# Design review: a nanobody against a polymerase beta nucleotidyltransferase domain

A lone histidine stands among the largely nonpolar residues on the helical side of this site, while the neighboring strands and loops carry several aspartates. The target was a polymerase beta nucleotidyltransferase domain-containing protein from Pseudomonadota, possibly a single domain of it, and the binder was a 126-residue nanobody. None of the binders was made or assayed, so all structures and binding effects are predictions.

Target sequence: MSEQQLALIHNILATWLPAHEVRLFGSRARGTSKPYSDLDLVIMGETPTTLTTMGQLHEAFANSDLPWRVDLVDWASTSPDFRAHIANHSVQLPTPKTL

Starting nanobody: QVQLQESGGGLVQAGGSLRLSCAASGNIFGLSNMGWYRQAPGKERELVASITVINITEYADSVKGRFTISRDNAKNTVYLQMNSLKPEDTAVYYCAAGPPIIRIGGPPREEDFDYWGQGTQVTVSS

Structure prediction before any mutation:
Amino acid sequence: MSEQQLALIHNILATWLPAHEVRLFGSRARGTSKPYSDLDLVIMGETPTTLTTMGQLHEAFANSDLPWRVDLVDWASTSPDFRAHIANHSVQLPTPKTL
Amino acid sequence: QVQLQESGGGLVQAGGSLRLSCAASGNIFGLSNMGWYRQAPGKERELVASITVINITEYADSVKGRFTISRDNAKNTVYLQMNSLKPEDTAVYYCAAGPPIIRIGGPPREEDFDYWGQGTQVTVSS
Repeated sequence: MSEQQLALIHNILATWLPAHEVRLFGSRARGTSKPYSDLDLVIMGETPTTLTTMGQLHEAFANSDLPWRVDLVDWASTSPDFRAHIANHSVQLPTPKTL
Repeated sequence: QVQLQESGGGLVQAGGSLRLSCAASGNIFGLSNMGWYRQAPGKERELVASITVINITEYADSVKGRFTISRDNAKNTVYLQMNSLKPEDTAVYYCAAGPPIIRIGGPPREEDFDYWGQGTQVTVSS
């Protein structure tokens, strides 16, 4: 993941999710990712993200030049088992040096 | 607990139409992504169509332009409208539900669905 790609991700998230922590999960969190691996993002917080916000995130990532598929998961909308899994198997999204 | 019940299958001639329905139990329907899968004899189960909680749809290339997935949250029901049916559409059709993962840039993965219906047979005669 390039510095420019990471900055683009943070700009999208800061625009639409200023009040939520977003974490990595999946292969990128486990350190088993390949160059083409999905970008798996989980939106943390006790309050579910609105459908309007999820649609705007979908549009922003779909219109981006990012080369991977992006999975967005709203942690507050998932099962207790998935929430527990994320708590134990997610990592902080890296911060770009220019932020 | 989520239970899924498919209906609307049957025998139809090529070129005809069918509408499949899948009723979901409880209030969690609006919190679930929904999908239709099919399995023909001797073949692996494949995605036909999916719809997310934000109404983003995906279709298999073989059904694009002929099939339409929709959802009615008031009735806790997902539909598959199948038009211009072909003999190769013959299969058992399964309804599936899973957590609200929004996947950008591709179709859902089969492992993203936790709940599955019993299936309904669709047979298209030539």

Each candidate was built from the best design so far, called the reference, and compared with it. The first reference was the starting nanobody, which could not be placed on the target with confidence.

## The binder's CDR3 and CDR2 loops

Scoring Arg109→Gly suggested essentially unchanged binding to the target, and the mutation was not kept. It removed a long, positively charged side chain from CDR3, but neither version had a reliable pose from which to read contacts.

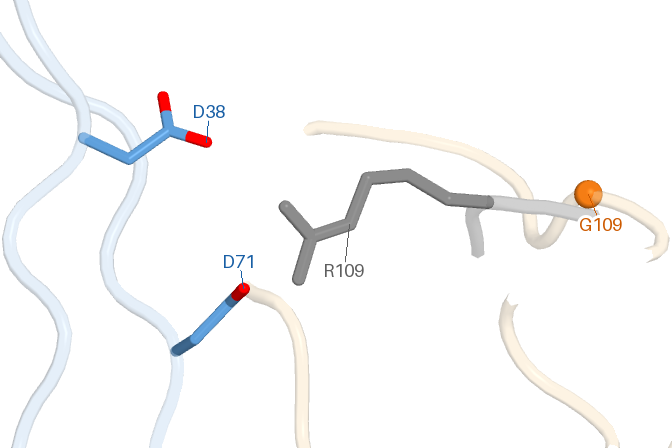
Arg109→Gly near target Asp38 and Asp71, with the old side chain in gray, the new one in orange and target residues in blue. In every panel, a dashed line is a polar contact in that particular model; the text counts only contacts that most of the models share.

The interaction between the target and the Ile104→Leu/Gly105→Ser candidate was predicted to suffer. The pair moved a side-chain branch and replaced a flexible glycine in CDR3. With the pose still uncertain, neither change could be tied to a contact.

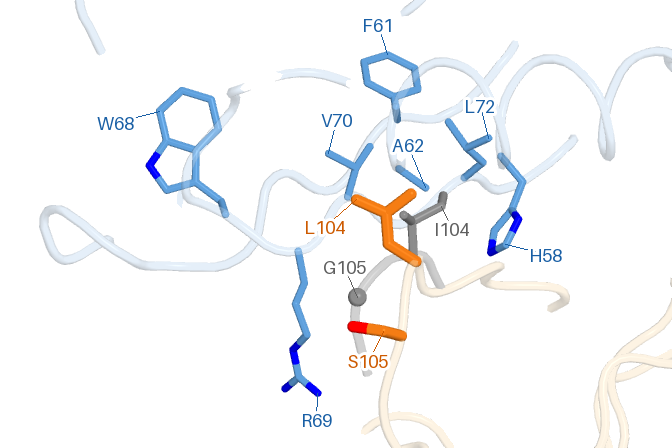
Ile104→Leu/Gly105→Ser with target His58, Phe61, Arg69 and Val70.

The computed effect of Val53→Ile/Ile104→Leu on binding was unfavorable. Both substitutions were conservative, the first adding one carbon in CDR2, and no dependable placement emerged to explain the loss.

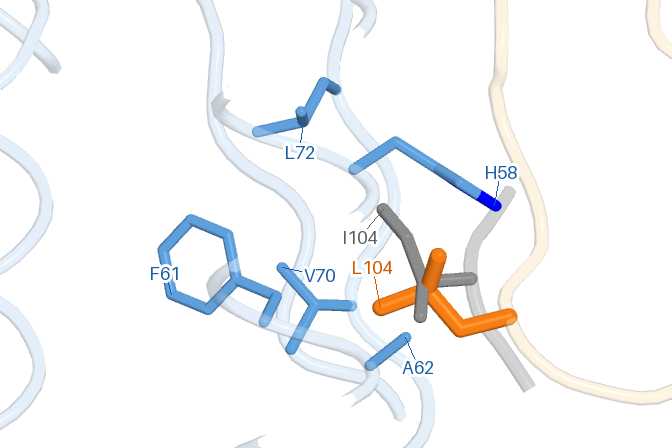
Ile104→Leu among target His58, Phe61, Ala62, Val70 and Leu72.

In terms of predicted binding, Val53→Trp/Ile54→Met was a step backward from the reference. Two compact, branched CDR2 residues became a bulky ring and a flexible chain. Their contacts were unresolved, so a poorer fit was only a conjecture.

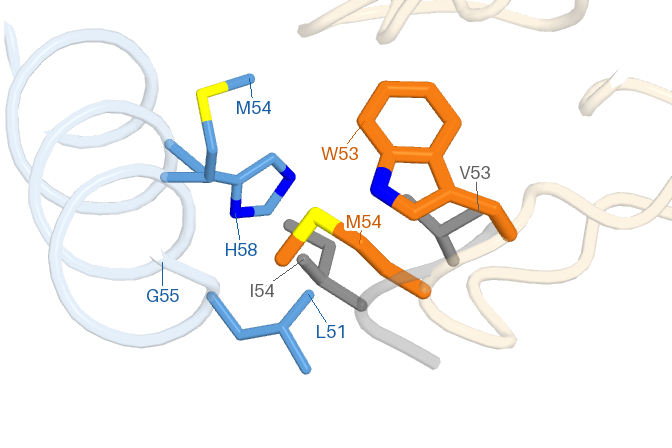
Val53→Trp/Ile54→Met beside target Leu51, Met54, Gly55 and His58.

Gly105→Thr was flagged for a possible loss of predicted affinity. Although the pose remained unsettled, this candidate isolated one position. Glycine allows backbone angles that threonine disfavors, and CDR3 may have needed that freedom.

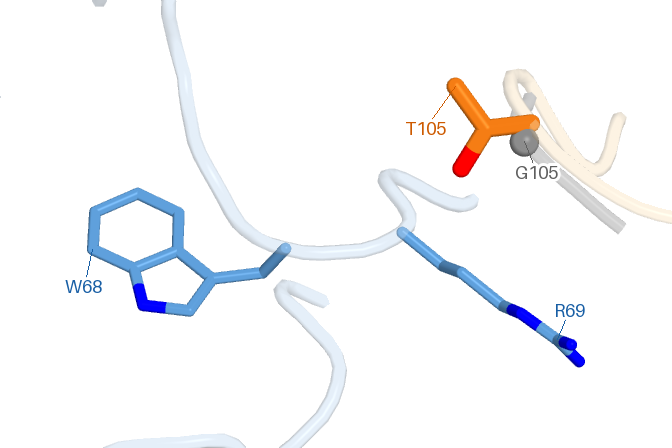
Gly105→Thr near target Trp68 and Arg69.

Scoring Ile104→Val/Pro107→Phe suggested about the same binding as the reference, which stayed in place. One side chain shrank and a rigid proline became aromatic. Without a credible pose, two harmless changes could not be told from two that cancelled.

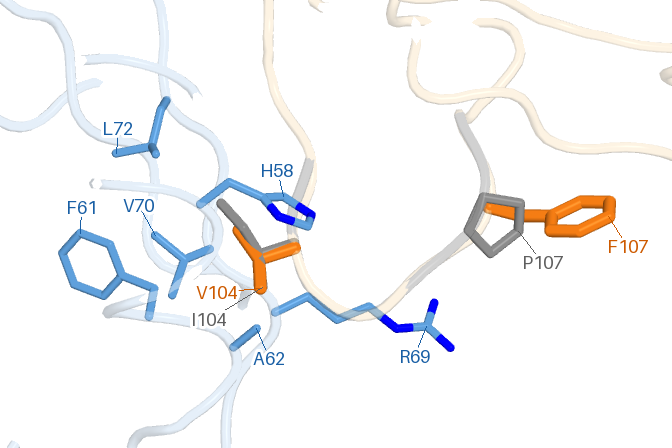
Ile104→Val/Pro107→Phe with target His58, Phe61, Arg69 and Val70.

With Ile54→Thr/Ile101→Val, the modelled interaction suffered. Both loops gave up some nonpolar surface and CDR2 gained a hydroxyl, but there were no trustworthy contacts to show which mattered.

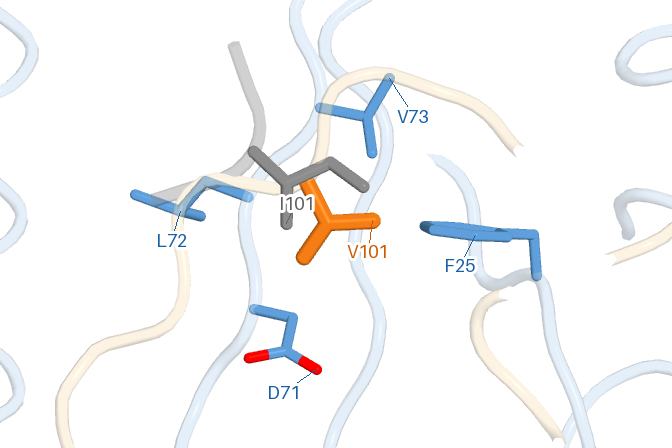
Ile101→Val near target Phe25, Asp71, Leu72 and Val73.

Ile54→Val/Ile104→Leu had an unfavorable predicted effect on binding. Both positions stayed hydrophobic, which hinted that size or shape mattered, though the binder again found no definite placement.

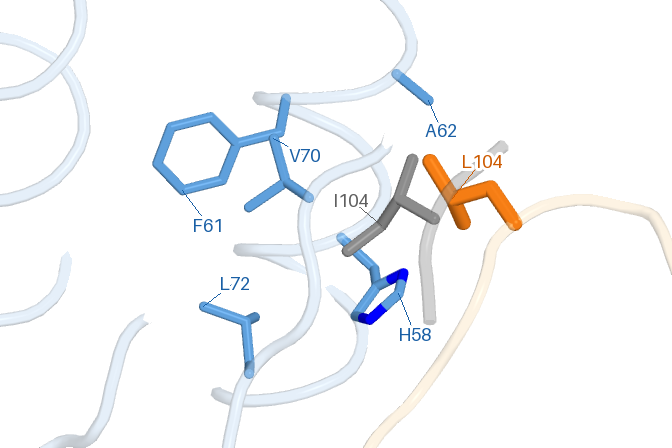
Ile104→Leu beside target His58, Phe61, Val70 and Leu72.

For expected binding, Ile101→Leu/Ile104→Leu was a step down from the reference. Leucine branches one carbon farther from the backbone than isoleucine and is less inclined to form strands. That could have altered CDR3, but the pose was too uncertain to tell.

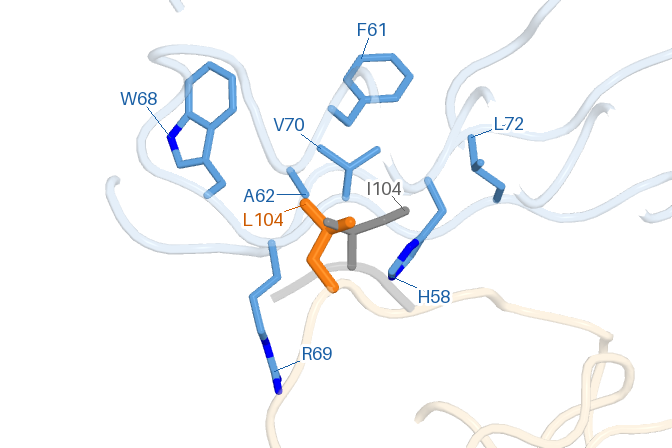
Ile104→Leu with target His58, Phe61, Trp68 and Val70.

Gly105→Tyr/Gly106→Glu drew a flag for a possible drop in computed affinity. An aromatic ring and an acid replaced consecutive glycines, probably stiffening the loop. No reliable contacts were available to test that reading.

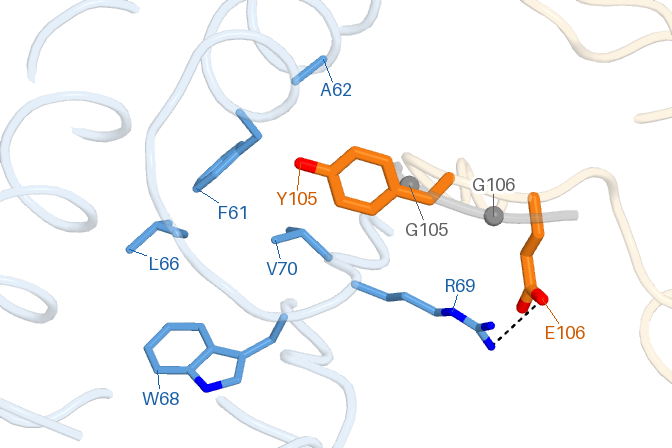
Gly105→Tyr/Gly106→Glu near target Phe61, Leu66, Trp68 and Arg69.

Scoring Ile104→Leu/Gly105→Arg suggested poorer binding to the target. Adding a positive charge in place of the glycine brought no convincing pose, and the cause of the loss stayed open. The starting nanobody remained the reference.

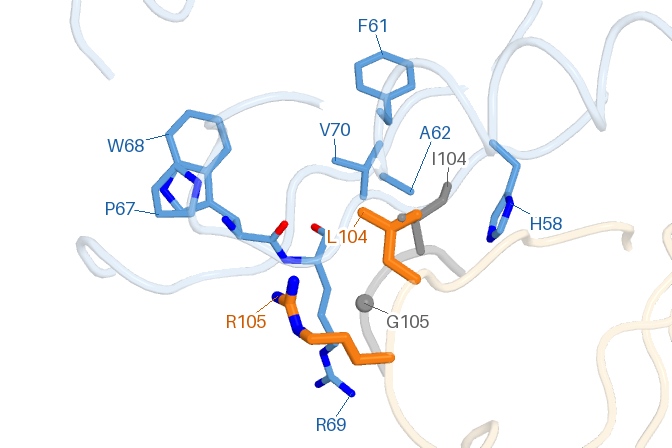
Ile104→Leu/Gly105→Arg with target His58, Phe61, Pro67 and Arg69.

## CDR3 and the target strand around Val73

The interaction between the target and the Pro100→Asn/Ile101→Ala candidate was predicted to benefit, and this design became the reference. Where there had been no clear pose, CDR3 now lay against a target strand. Binder Asn100 rested on target Asp74, with a backbone-to-backbone hydrogen bond and another from its side chain, while its backbone also bonded to target Ser77. Binder Ala101 sat against target Val73.

Proline lacks the amide hydrogen used in strand pairing, so replacing it may have let the loop pair with the target. A small alanine may also have let the two backbones approach. The mutations came together, and neither could take sole credit.

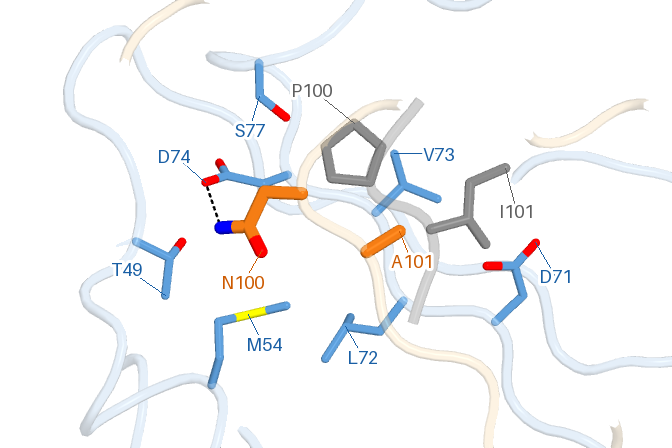
Pro100→Asn/Ile101→Ala with target Thr49, Val73, Asp74 and Ser77.

The computed effect of Ala101→Ile/Ile104→Leu on binding was strongly unfavorable, and the pair was dropped. In the reference, binder Ala101 met target Val73, while binder Ile104 nestled among target His58, Phe61, Ala62 and Val70 and paired its backbone with Val70. The candidate lost that well-defined pose. Isoleucine may have crowded the strand, or leucine may have fitted poorly between helix and strand. Either way, binder Asn100 was not enough to hold the arrangement.

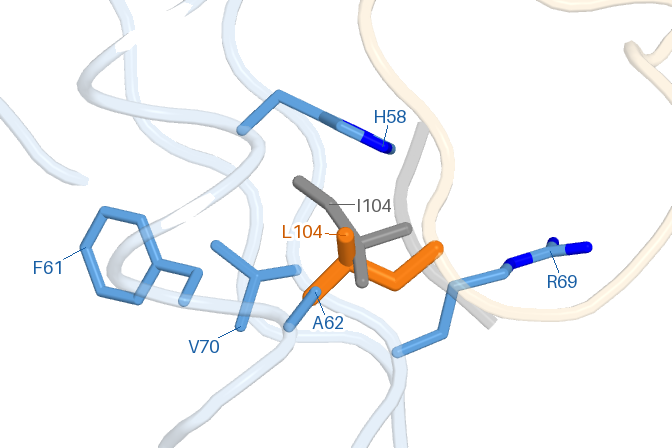
Ile104→Leu among target His58, Phe61, Ala62, Arg69 and Val70.

## The length of CDR3 and its surroundings

In terms of predicted binding, Pro108→Ile was an improvement over the reference and was carried forward. Neither residue made a lasting contact with the target. Elsewhere, binder Asn100 gained a hydrogen bond to the backbone of target Thr49, and binder Ile104 made steadier contact with target His58, while binder Ile54 lost its contact with target Leu51. The benefit was presumably indirect, with the loop settling differently once the proline ring was gone.

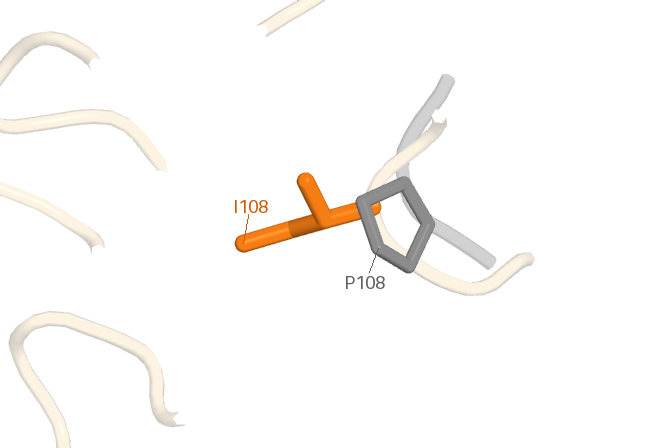
Pro108→Ile, with no target residue close enough to be drawn.

Gly106→Arg/Asp114→Tyr was flagged for a large loss of predicted affinity and was not kept. Binder Gly106 had only grazed target Arg69, whereas the new arginine lay against it and formed a salt bridge with target Asp71. Binder position 114 traded a marginal contact with target Ser79 for one with Phe82.

Meanwhile, binder Arg103 lost its salt bridge to target Asp38 and its contact with target Arg69, including a close approach of like charges. The added arginine may have displaced the existing one, although the missing glycine or the tyrosine could also have been responsible.

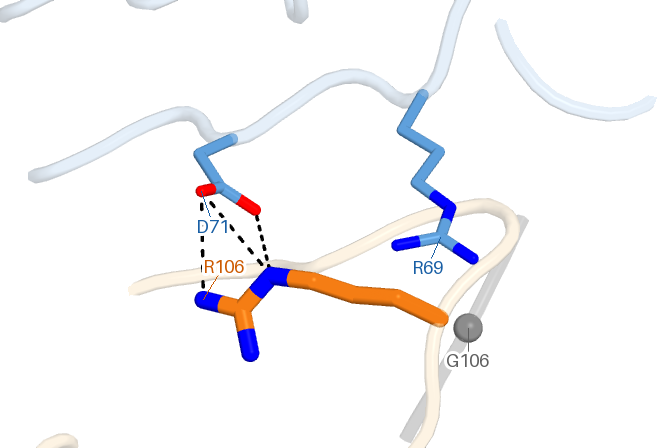
Gly106→Arg beside target Arg69 and Asp71.

Scoring Asn100→Gly/Ile104→Leu suggested far poorer binding, so the reference stood. Binder Asn100 had hydrogen-bonded to target Thr49, Asp74 and Ser77 and leaned on Met54, while binder Ile104 had occupied the patch around target Phe61. After both changed, no reliable pose remained. Glycine cannot supply side-chain hydrogen bonds and loosens the backbone, but its share of the loss could not be separated from leucine's.

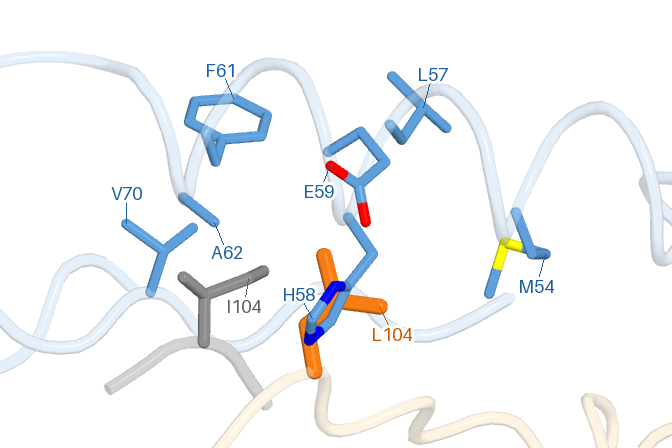
Ile104→Leu, with the candidate laid onto the earlier design's pose, near target Leu57, His58, Phe61 and Val70.

With Asp112→Arg/Tyr115→His, the modelled interaction benefited, and the candidate became the reference. Binder Asp112 had made no persistent contact, but arginine reached target Phe25 and formed salt bridges with target Asp40 and Asp71. Binder Arg109 also gained a bridge to Asp40. Binder Tyr115 had brushed target Ser79 and Pro80, whereas histidine found no regular partner.

In exchange, binder Pro99 lost contact with target Val73, and binder Arg103 lost a bridge to target Asp71. Reversing a negative charge beside clustered aspartates was the likelier source of the gain, though it was never tried alone.

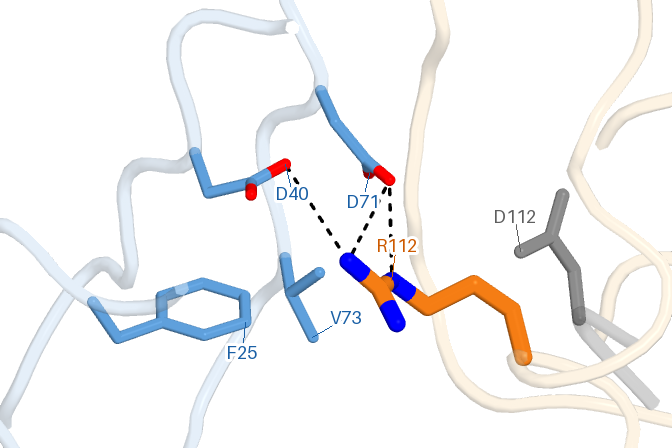
Asp112→Arg with target Phe25, Asp40, Asp71 and Val73.

Ala101→Ile/Gly105→Val had a strongly unfavorable predicted effect on binding and was discarded. Binder Ala101 had touched target Val73, and the backbone of binder Gly105 had hydrogen-bonded to target Arg69. With branched side chains at both positions, the binder could no longer be placed confidently. Crowding at the strand and strain in the loop were both plausible causes.

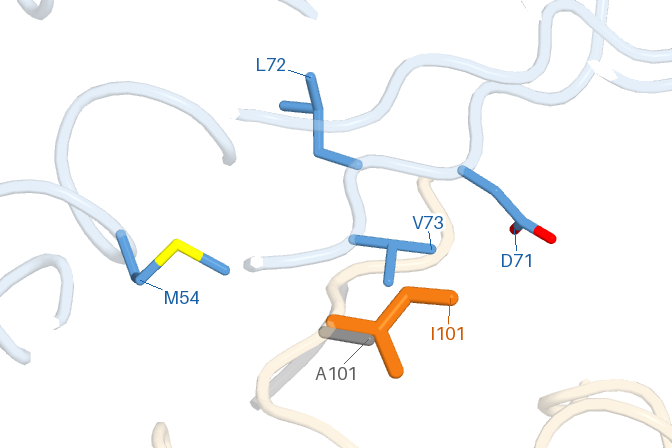
Ala101→Ile near target Met54, Asp71, Leu72 and Val73.

## The whole interface

The best design carried Pro100→Asn/Ile101→Ala/Pro108→Ile/Asp112→Arg/Tyr115→His. It was predicted to bind far better than the starting nanobody, with moderate confidence in the modelled interface.

Final nanobody: QVQLQESGGGLVQAGGSLRLSCAASGNIFGLSNMGWYRQAPGKERELVASITVINITEYADSVKGRFTISRDNAKNTVYLQMNSLKPEDTAVYYCAAGPNAIRIGGPIREERFDHWGQGTQVTVSS

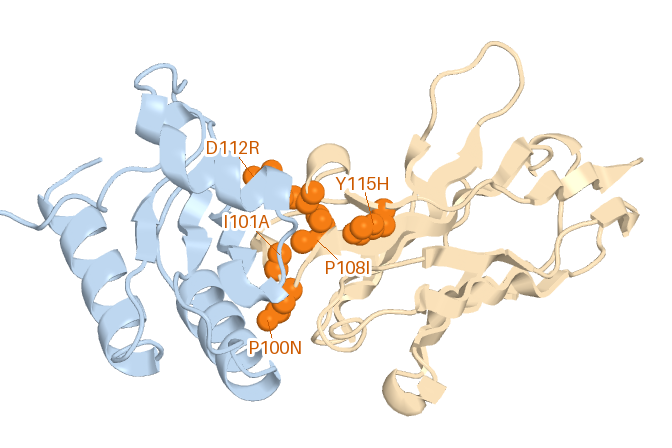
The final complex, with the target in pale blue, the binder in pale orange and side chains that differ from the start as orange spheres.

The predictions favored a CDR3 that paired with the target strand, joining the backbones of binder Asn100, Ile102 and Ile104 to target Asp74, Leu72 and Val70, respectively. The preferred loop had a hydrogen-bonding side chain at 100, alanine at 101 and isoleucine in place of proline at 108. Its isoleucines at 102 and 104 covered the helix around target His58, supported along that helix by the hydrophobic binder residues Leu31, Val53, Ile54 and Ile56. Binder arginines at 103, 109 and 112 complemented the acidic patch of target Asp38, Asp40 and Asp71.

The predictions disfavored every candidate that replaced binder Gly105 or carried leucine at 104, as well as those that restored isoleucine at 101, put glycine at 100, replaced Gly106 or altered CDR2. Of these mutations, only Gly105→Thr was examined alone, so the other cautions rest on combinations.